Biochemist: The target is a DUF5666 domain-containing protein from an Acidobacteriota bacterium: MTRLKQLAFTGVLAATLALTSTSPAWSHHSHAMFDHDKEVTITGTVSQYIFRNPHVFLYMDVKNDAGETITYTVEFSNLTNMLKMGFAATTFKAGDKVTVTMHPLNDGRPGGNYIVATTEDGKQLGRL

The starting nanobody, numbered sequentially like the target, is: EVQLVESGGGLVQAGGSLRLSCVASGITLSSYDNAWYRQPPGNERDWVATIGSGSTEYADSVKGRFTVSRDNAKNTLYLQMNSLEPEDTATYYCWDPWRNIWGQGTLVTVSS

Folding the sequences together gives this model.
Amino acid sequence: MTRLKQLAFTGVLAATLALTSTSPAWSHHSHAMFDHDKEVTITGTVSQYIFRNPHVFLYMDVKNDAGETITYTVEFSNLTNMLKMGFAATTFKAGDKVTVTMHPLNDGRPGGNYIVATTEDGKQLGRL
Amino acid sequence: EVQLVESGGGLVQAGGSLRLSCVASGITLSSYDNAWYRQPPGNERDWVATIGSGSTEYADSVKGRFTVSRDNAKNTLYLQMNSLEPEDTATYYCWDPWRNIWGQGTLVTVSS
Repeated sequence: MTRLKQLAFTGVLAATLALTSTSPAWSHHSHAMFDHDKEVTITGTVSQYIFRNPHVFLYMDVKNDAGETITYTVEFSNLTNMLKMGFAATTFKAGDKVTVTMHPLNDGRPGGNYIVATTEDGKQLGRL
Repeated sequence: EVQLVESGGGLVQAGGSLRLSCVASGITLSSYDNAWYRQPPGNERDWVATIGSGSTEYADSVKGRFTVSRDNAKNTLYLQMNSLEPEDTATYYCWDPWRNIWGQGTLVTVSS
């Protein structure tokens, strides 16, 4: 309770650092690992689709410019949000072609947090 | 090579406690999500708990009884299990979703 009052007075210390508008130290926890200033679009083949709480995961094989196959890990949302956006446990299966736009991982590993997925027949699902 | 190795399982009476460990090698456990799952005998693998950077989530069936934590200096994920019930009998696995890697599991048996 007292911490909520302190949070409501957020940024008062070093408020001259511009209360509210700039503090990177106050990034939302669940998204700190992703670069929210970038969007990356990848196209590849589904290798696995795990439709479970607390986050759905899509694993997909993508060929890089050197012809190497790189497996990307794409984090999605919880089941409730996924169903609201039209995803189901059957939306993807191994071997399906998929295109995903995502916020990439900050550390450069192949992966990110979803924005939109496009099925092989062109249906777009996600944060439209 | 990347490995996750669970330990700490065993036989315990209902109401007892156990602490499971999952030691990672070949990778550094850091601020990324890691999870505990369990597989009851003859059943599918069920989610138990997830730890991410600064947050934890739990399945309803274990909330308030189980605590997930991570020790970065030891590169180890923990599951503290209190007030164990016979329904908690399962093989417990740790999972790194970012590499899609599972450990071999550690068996927990809770007797009535």

All structures and binding outcomes here are computed predictions, not laboratory measurements.

The first step is Pro97Ile in the binder. How does it affect the predicted favourability of binding?

Structural biologist: It goes down sharply. Pro97, in CDR3, rests against target Phe57 while its backbone hydrogen-bonds to target Tyr59. With isoleucine, no reliable bound arrangement emerges. Both side chains are hydrophobic, so proline's ring may matter for holding the loop in shape. The starting design remains our baseline.

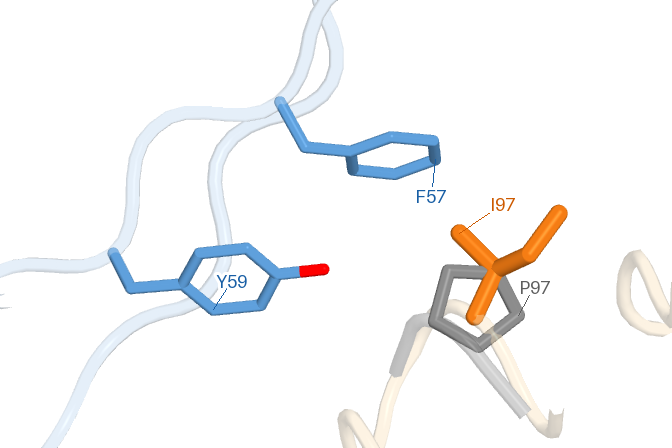
Pro97Ile laid onto the earlier pose, with the old side chain gray, the new one orange, and target Phe57 and Tyr59 blue. The close-ups each come from a single predicted structure, whose polar contacts are dashed; some don't hold up in repeat predictions, and the text doesn't count them.

Biochemist: Compare Thr50Trp + Ser53Asn with the baseline: which is predicted to bind more tightly?

Structural biologist: The variant, which becomes the baseline. In CDR2, Thr50 lies against target Pro54 alone, whereas tryptophan also reaches target His55 and Phe57. Binder Ser53 has a backbone-mediated hydrogen bond with target His29, which asparagine only grazes. Broader packing against the target's rings plausibly explains the gain, though neither mutation is tested alone.

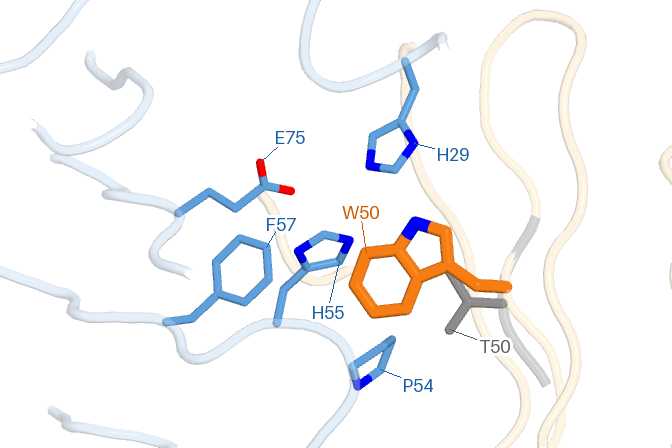
Thr50Trp beside target Pro54, His55 and Phe57.

Biochemist: Up, down or flat: what does Asp33Gln + Trp50Tyr do to predicted binding?

Structural biologist: Far down, so the baseline stays. Glutamine would relieve the like-charge pairing of Asp33, in CDR1, with target Glu75, while tyrosine offers a smaller ring to target Pro54, His55 and Phe57. But the complex is too uncertain to show new contacts, and either mutation could be responsible.

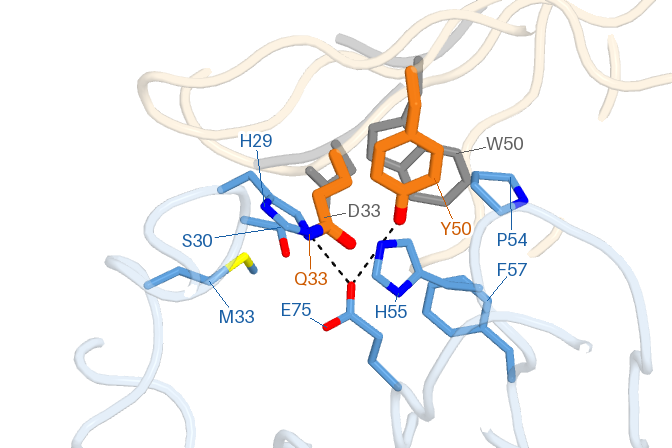
Asp33Gln + Trp50Tyr with target Pro54, His55, Phe57 and Glu75.

Biochemist: How does Tyr32Gly + Asp33Thr affect the computed favourability of binding?

Structural biologist: It goes down, and neither is kept. Tyr32, in CDR1, nestles against target Met33, Leu105, Asp107 and Arg109, and hydrogen-bonds to Asp107. Glycine makes no lasting contact. Threonine removes the negative charge near target Glu75 but only brushes Met33. The lost aromatic contacts probably outweigh any electrostatic relief.

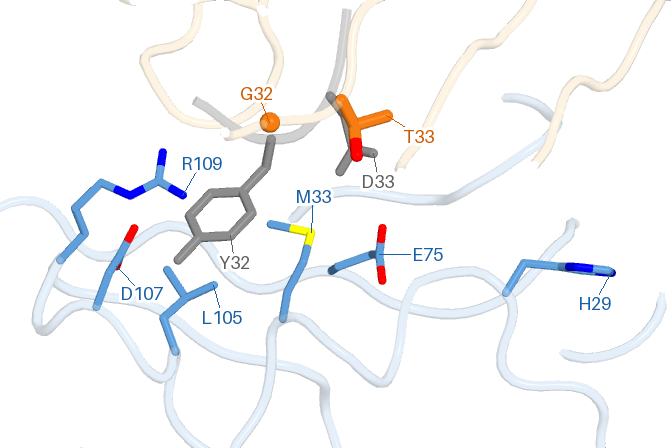
Tyr32Gly + Asp33Thr with target Met33, Glu75, Leu105, Asp107 and Arg109.

Biochemist: Which is expected to bind more tightly, Arg99Tyr or the baseline?

Structural biologist: Arg99Tyr. The CDR3 arginine puts a positive charge near target Arg109, whereas tyrosine packs against that residue. This likely trades repulsion for a useful contact, since aromatic rings pair well with arginine's flat guanidinium group. The baseline now carries Thr50Trp + Ser53Asn + Arg99Tyr.

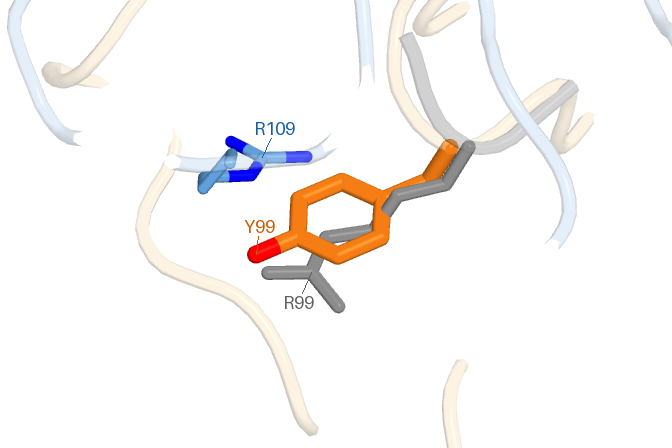
Arg99Tyr next to target Arg109.

Biochemist: Is modelled binding up, down or flat with Tyr32Ile + Trp98Phe?

Structural biologist: Steeply down, so both are dropped. Trp98, in CDR3, spans target Met33, Phe34, Phe57, Thr73, Glu75 and Leu105. Phenylalanine keeps Phe34, Thr73 and Leu105, along with the backbone hydrogen bond to Thr73, but loses the rest. Ile32 gives up tyrosine's network and merely skims target Arg109, and framework Trp47 loses target Asn53. Thinner packing at both mutated sites may explain the fall.

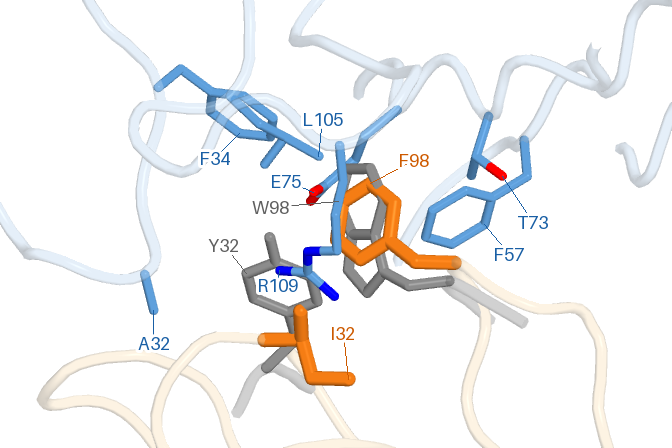
Tyr32Ile + Trp98Phe among target Phe34, Phe57, Thr73, Leu105 and Arg109.

Biochemist: What does Tyr32Phe do to the predicted favourability of binding?

Structural biologist: It lowers it, so tyrosine stays. Only a hydroxyl is removed, yet the hydrogen bond to target Asp107 goes, as does packing with Met33, Leu105 and Asp107. Just the Arg109 contact survives. I infer that the hydroxyl helps seat the ring in this pose.

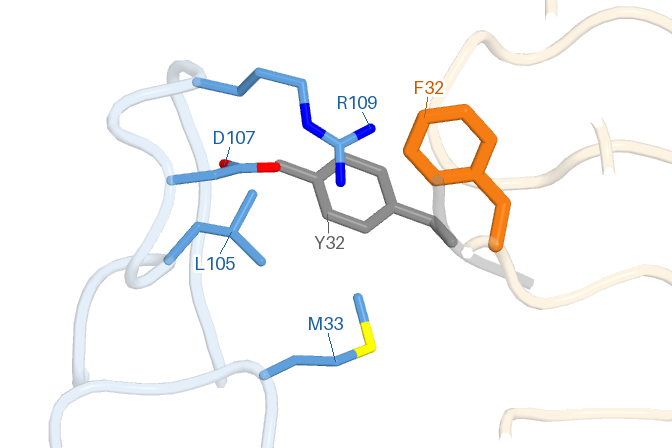
Tyr32Phe with target Met33, Leu105, Asp107 and Arg109.

Biochemist: Between Pro97Gln + Tyr99Phe and the baseline, which has the stronger predicted affinity?

Structural biologist: The baseline, by far. The variant has no dependable placement, so I can't say what replaces proline's contacts with target Phe57 and Tyr59, or tyrosine's with target Arg109. Losing proline is a suspect, given the first step, but this pair doesn't isolate it.

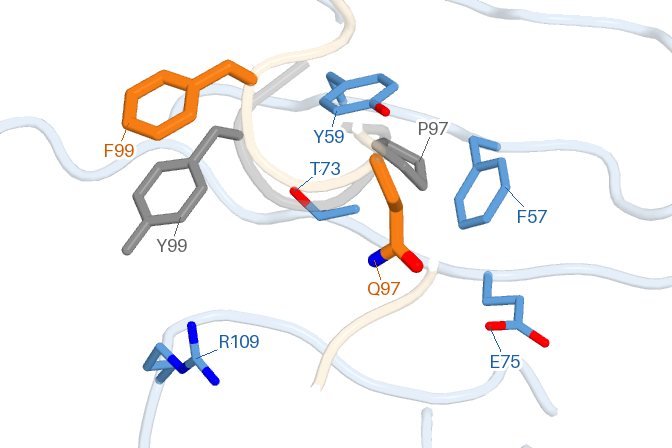
Pro97Gln + Tyr99Phe with target Phe57, Tyr59 and Arg109.

Biochemist: Up, down or flat for predicted binding with Pro97Met + Trp98Met?

Structural biologist: Down heavily, and the pair is discarded. Two flexible chains replace the proline against target Phe57 and the broad indole reaching from target Phe34 to Leu105. No convincing complex results, which suggests that hydrophobicity alone can't substitute for their shapes.

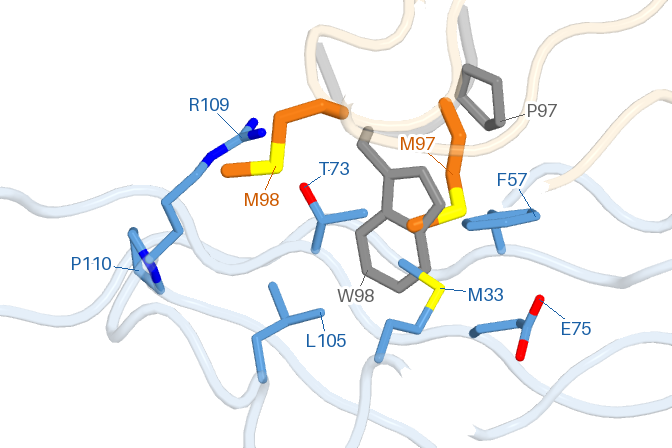
Pro97Met + Trp98Met laid onto the earlier pose, near target Met33, Phe57, Thr73 and Leu105.

Biochemist: How does the computed favourability of binding respond to Tyr32Trp + Ser55Leu?

Structural biologist: It falls a long way, leaving the baseline unchanged. Of tyrosine's target partners, Trp32 retains only Arg109. In CDR2, Ser55 lightly touches target His29 and Ser30, while leucine finds no steady partner. Binder Tyr99 also loses its packing on Arg109. The larger ring may fit poorly, though leucine could contribute.

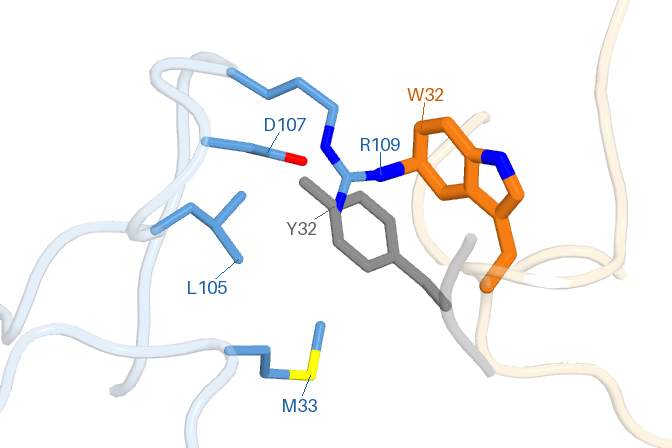
Tyr32Trp beside target Met33, Leu105, Asp107 and Arg109.

Biochemist: Compare Glu57Ala with the baseline: which is modelled as the tighter binder?

Structural biologist: The baseline, by a wide margin. Binder Glu57, in CDR2, only grazes target His28, His29 and His55. Alanine packs against His28, and binder Tyr99 even gains a hydrogen bond to target Arg109. These contacts don't explain the loss.

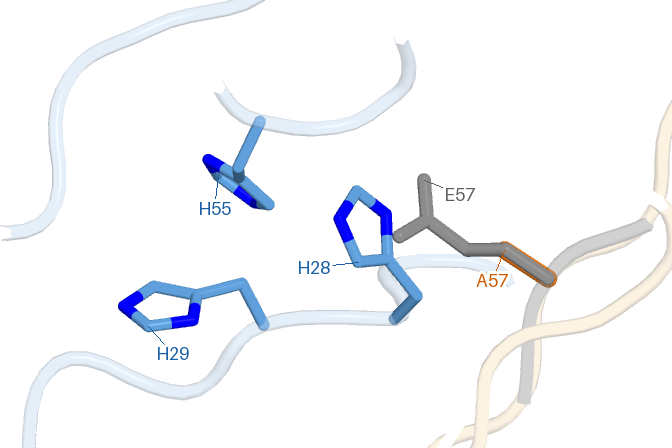
Glu57Ala near target His28, His29 and His55.

Biochemist: Does Tyr32His send expected binding up or down, or leave it flat?

Structural biologist: Far down, so it isn't kept. Histidine hydrogen-bonds to target Arg109 but gives up the bond to Asp107 and tyrosine's packing. A smaller, more polar ring seems a poor match for the greasy side chains of target Met33 and Leu105.

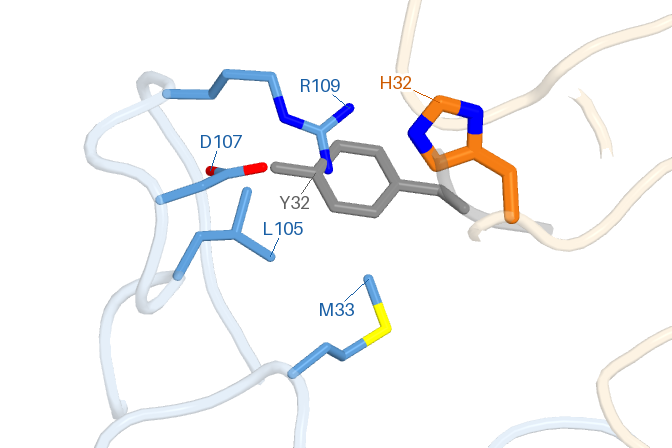
Tyr32His with target Met33, Leu105, Asp107 and Arg109.

Biochemist: How is the predicted favourability of binding affected by Asp33Ser + Tyr99Asp?

Structural biologist: It goes down, and the baseline holds. Serine removes the charge beside target Glu75, making faint contact with it and Met33. Asp99 swaps packing on target Arg109 for a salt bridge. Binder Tyr32 also gains a hydrogen bond to Arg109, and binder Asn53 meets target Ala32. That all sounds helpful, so the contacts give no clear explanation. Perhaps the salt bridge doesn't repay the lost ring.

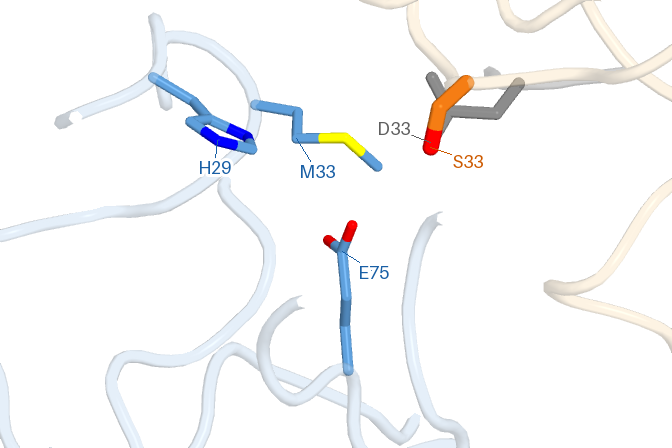
Asp33Ser near target His29, Met33 and Glu75.

Biochemist: Which is predicted to bind more tightly, Tyr32Phe + Trp98Phe or the baseline?

Structural biologist: Neither; they look about equivalent, so the baseline stays. The binder shifts position. Phe32 now lies against target Met33, Phe57 and Leu105. Phe98 keeps the backbone bond to target Thr73 and packs against Thr73, Leu105, Arg109 and Pro110. Binder Ser31 gains hydrogen bonds to target Arg109, and binder Trp102 reaches target Arg52, while binder Trp47 and Tyr99 lose their packing on target Asn53 and Arg109, respectively. Since Tyr32Phe alone lowers predicted binding, the rearrangement appears to compensate.

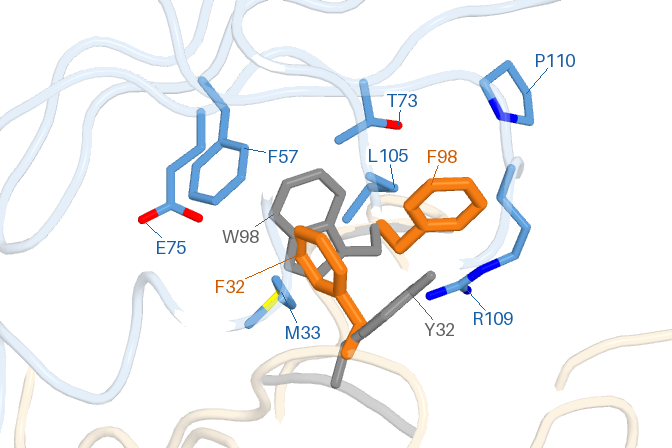
Tyr32Phe + Trp98Phe among target Met33, Phe57, Thr73, Leu105, Arg109 and Pro110.

Biochemist: Up, down or flat: how does Pro97Ile affect predicted binding on the current baseline?

Structural biologist: Sharply down again, and proline stays. Its contacts with target Phe57 and Tyr59 give way to an unresolved complex. The mutations adopted since the first step evidently don't make isoleucine tolerable.

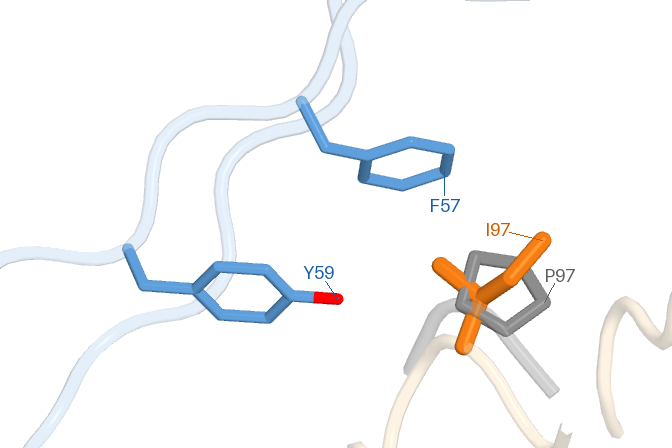
Pro97Ile beside target Phe57 and Tyr59.

Biochemist: What happens to the modelled favourability of binding with Pro97Tyr?

Structural biologist: It drops greatly, so the mutation is rejected. Tyrosine could in principle stack with proline's neighbours, target Phe57 and Tyr59, but no trustworthy pose appears. This again suggests a need for proline's compact shape or backbone constraint.

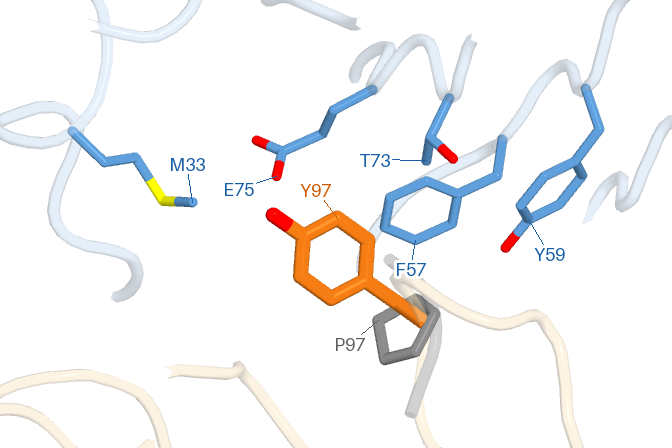
Pro97Tyr with target Met33, Phe57, Tyr59, Thr73 and Glu75.

Biochemist: Set Trp98Ile against the baseline: which has the higher computed affinity?

Structural biologist: The baseline, by a lot. With isoleucine, the binder can't be placed with confidence. A short, branched side chain probably can't cover the surface that tryptophan spans, including target Met33, Phe34, Phe57 and Leu105. This step isolates the importance of position 98.

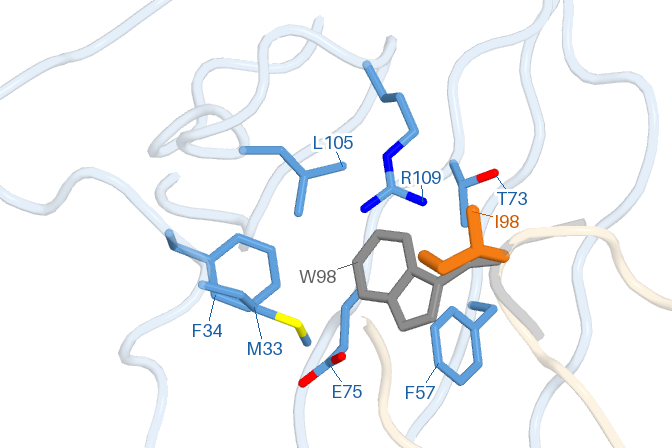
Trp98Ile among target Met33, Phe34, Phe57, Thr73, Glu75 and Leu105.

Biochemist: Is predicted binding up, down or flat with Tyr99Gly?

Structural biologist: Far down, so Tyr99 is retained. Glycine has no side chain to lay against target Arg109, and binder Tyr32 loses target Met33 too. Simply avoiding positive charge here seems insufficient. The ring probably contributes directly, and glycine may also loosen CDR3.

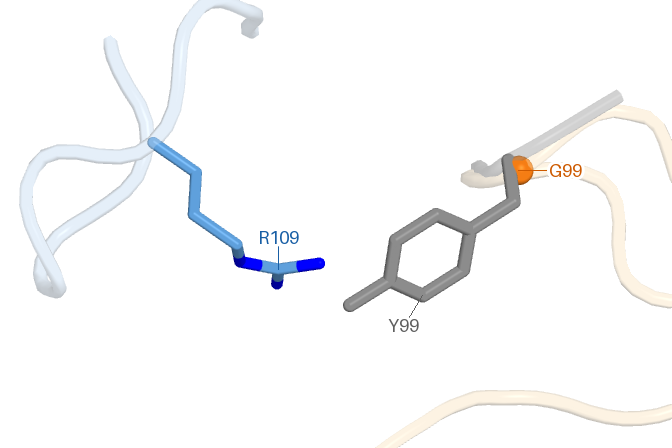
Tyr99Gly next to target Arg109.

Biochemist: How does Tyr32Asp + Pro97Glu change the expected favourability of binding?

Structural biologist: It plunges, and neither mutation is adopted. There is no credible pose from which to read new contacts. Aspartate would bring negative charge toward target Asp107, tyrosine's hydrogen-bond partner, and glutamate would replace proline against target Phe57. Either could be damaging.

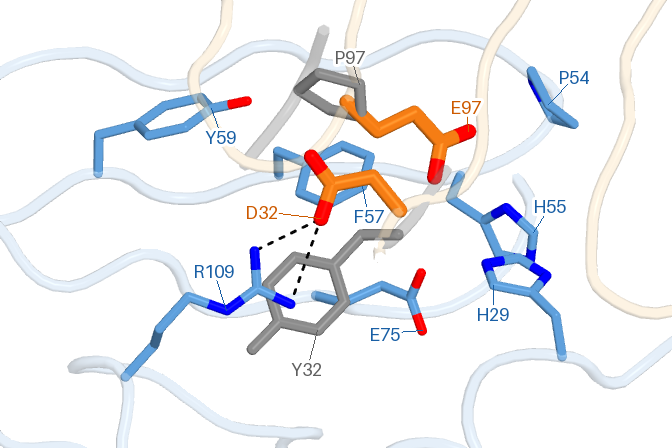
Tyr32Asp + Pro97Glu with target Phe57, Tyr59, Glu75 and Arg109.

Biochemist: Which design comes out best overall?

Structural biologist: The one carrying Thr50Trp + Ser53Asn + Arg99Tyr. It is predicted to bind far better than the start, with moderate confidence in its modelled interface.

Its sequence is: EVQLVESGGGLVQAGGSLRLSCVASGITLSSYDNAWYRQPPGNERDWVAWIGNGSTEYADSVKGRFTVSRDNAKNTLYLQMNSLEPEDTATYYCWDPWYNIWGQGTLVTVSS

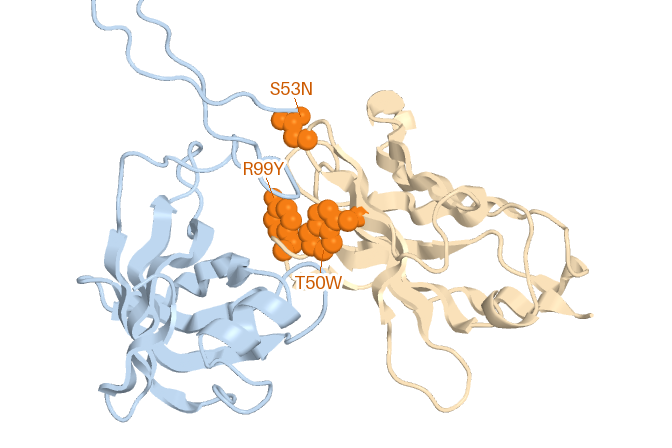
The whole final complex, with the target pale blue, the binder pale orange, and the side chains changed by Thr50Trp + Ser53Asn + Arg99Tyr as orange spheres.

Biochemist: What does this target want from a binder?

Structural biologist: The predictions favour an aromatic-rich surface around a constrained CDR3. That means proline at binder position 97 against target Phe57 and Tyr59, tryptophan at 98 across the patch around target Met33, Phe34 and Leu105, and tyrosine at 99 against target Arg109. In CDR1 they favour Tyr32, which combines packing with a hydrogen bond to target Asp107. Phenylalanines at both 32 and 98 do about as well, but in a shifted pose.

In CDR2 they favour Trp50 over target Pro54, His55 and Phe57, though its benefit is seen only together with Ser53Asn. They also favour keeping binder Glu57, despite its faint contacts. Binder Tyr37, Trp47, Trp95 and Asn100 complete the interface, mainly along the target stretch from Gln48 to Tyr59, but no step tests them.

The predictions argue against replacing Pro97, putting non-aromatic residues at 32 or 98, trying histidine at 32, or having arginine or glycine at 99. Binder Asp33 still sits near target Glu75, but every step that removes its charge also changes another residue and fares worse, so the best side chain there remains unsettled.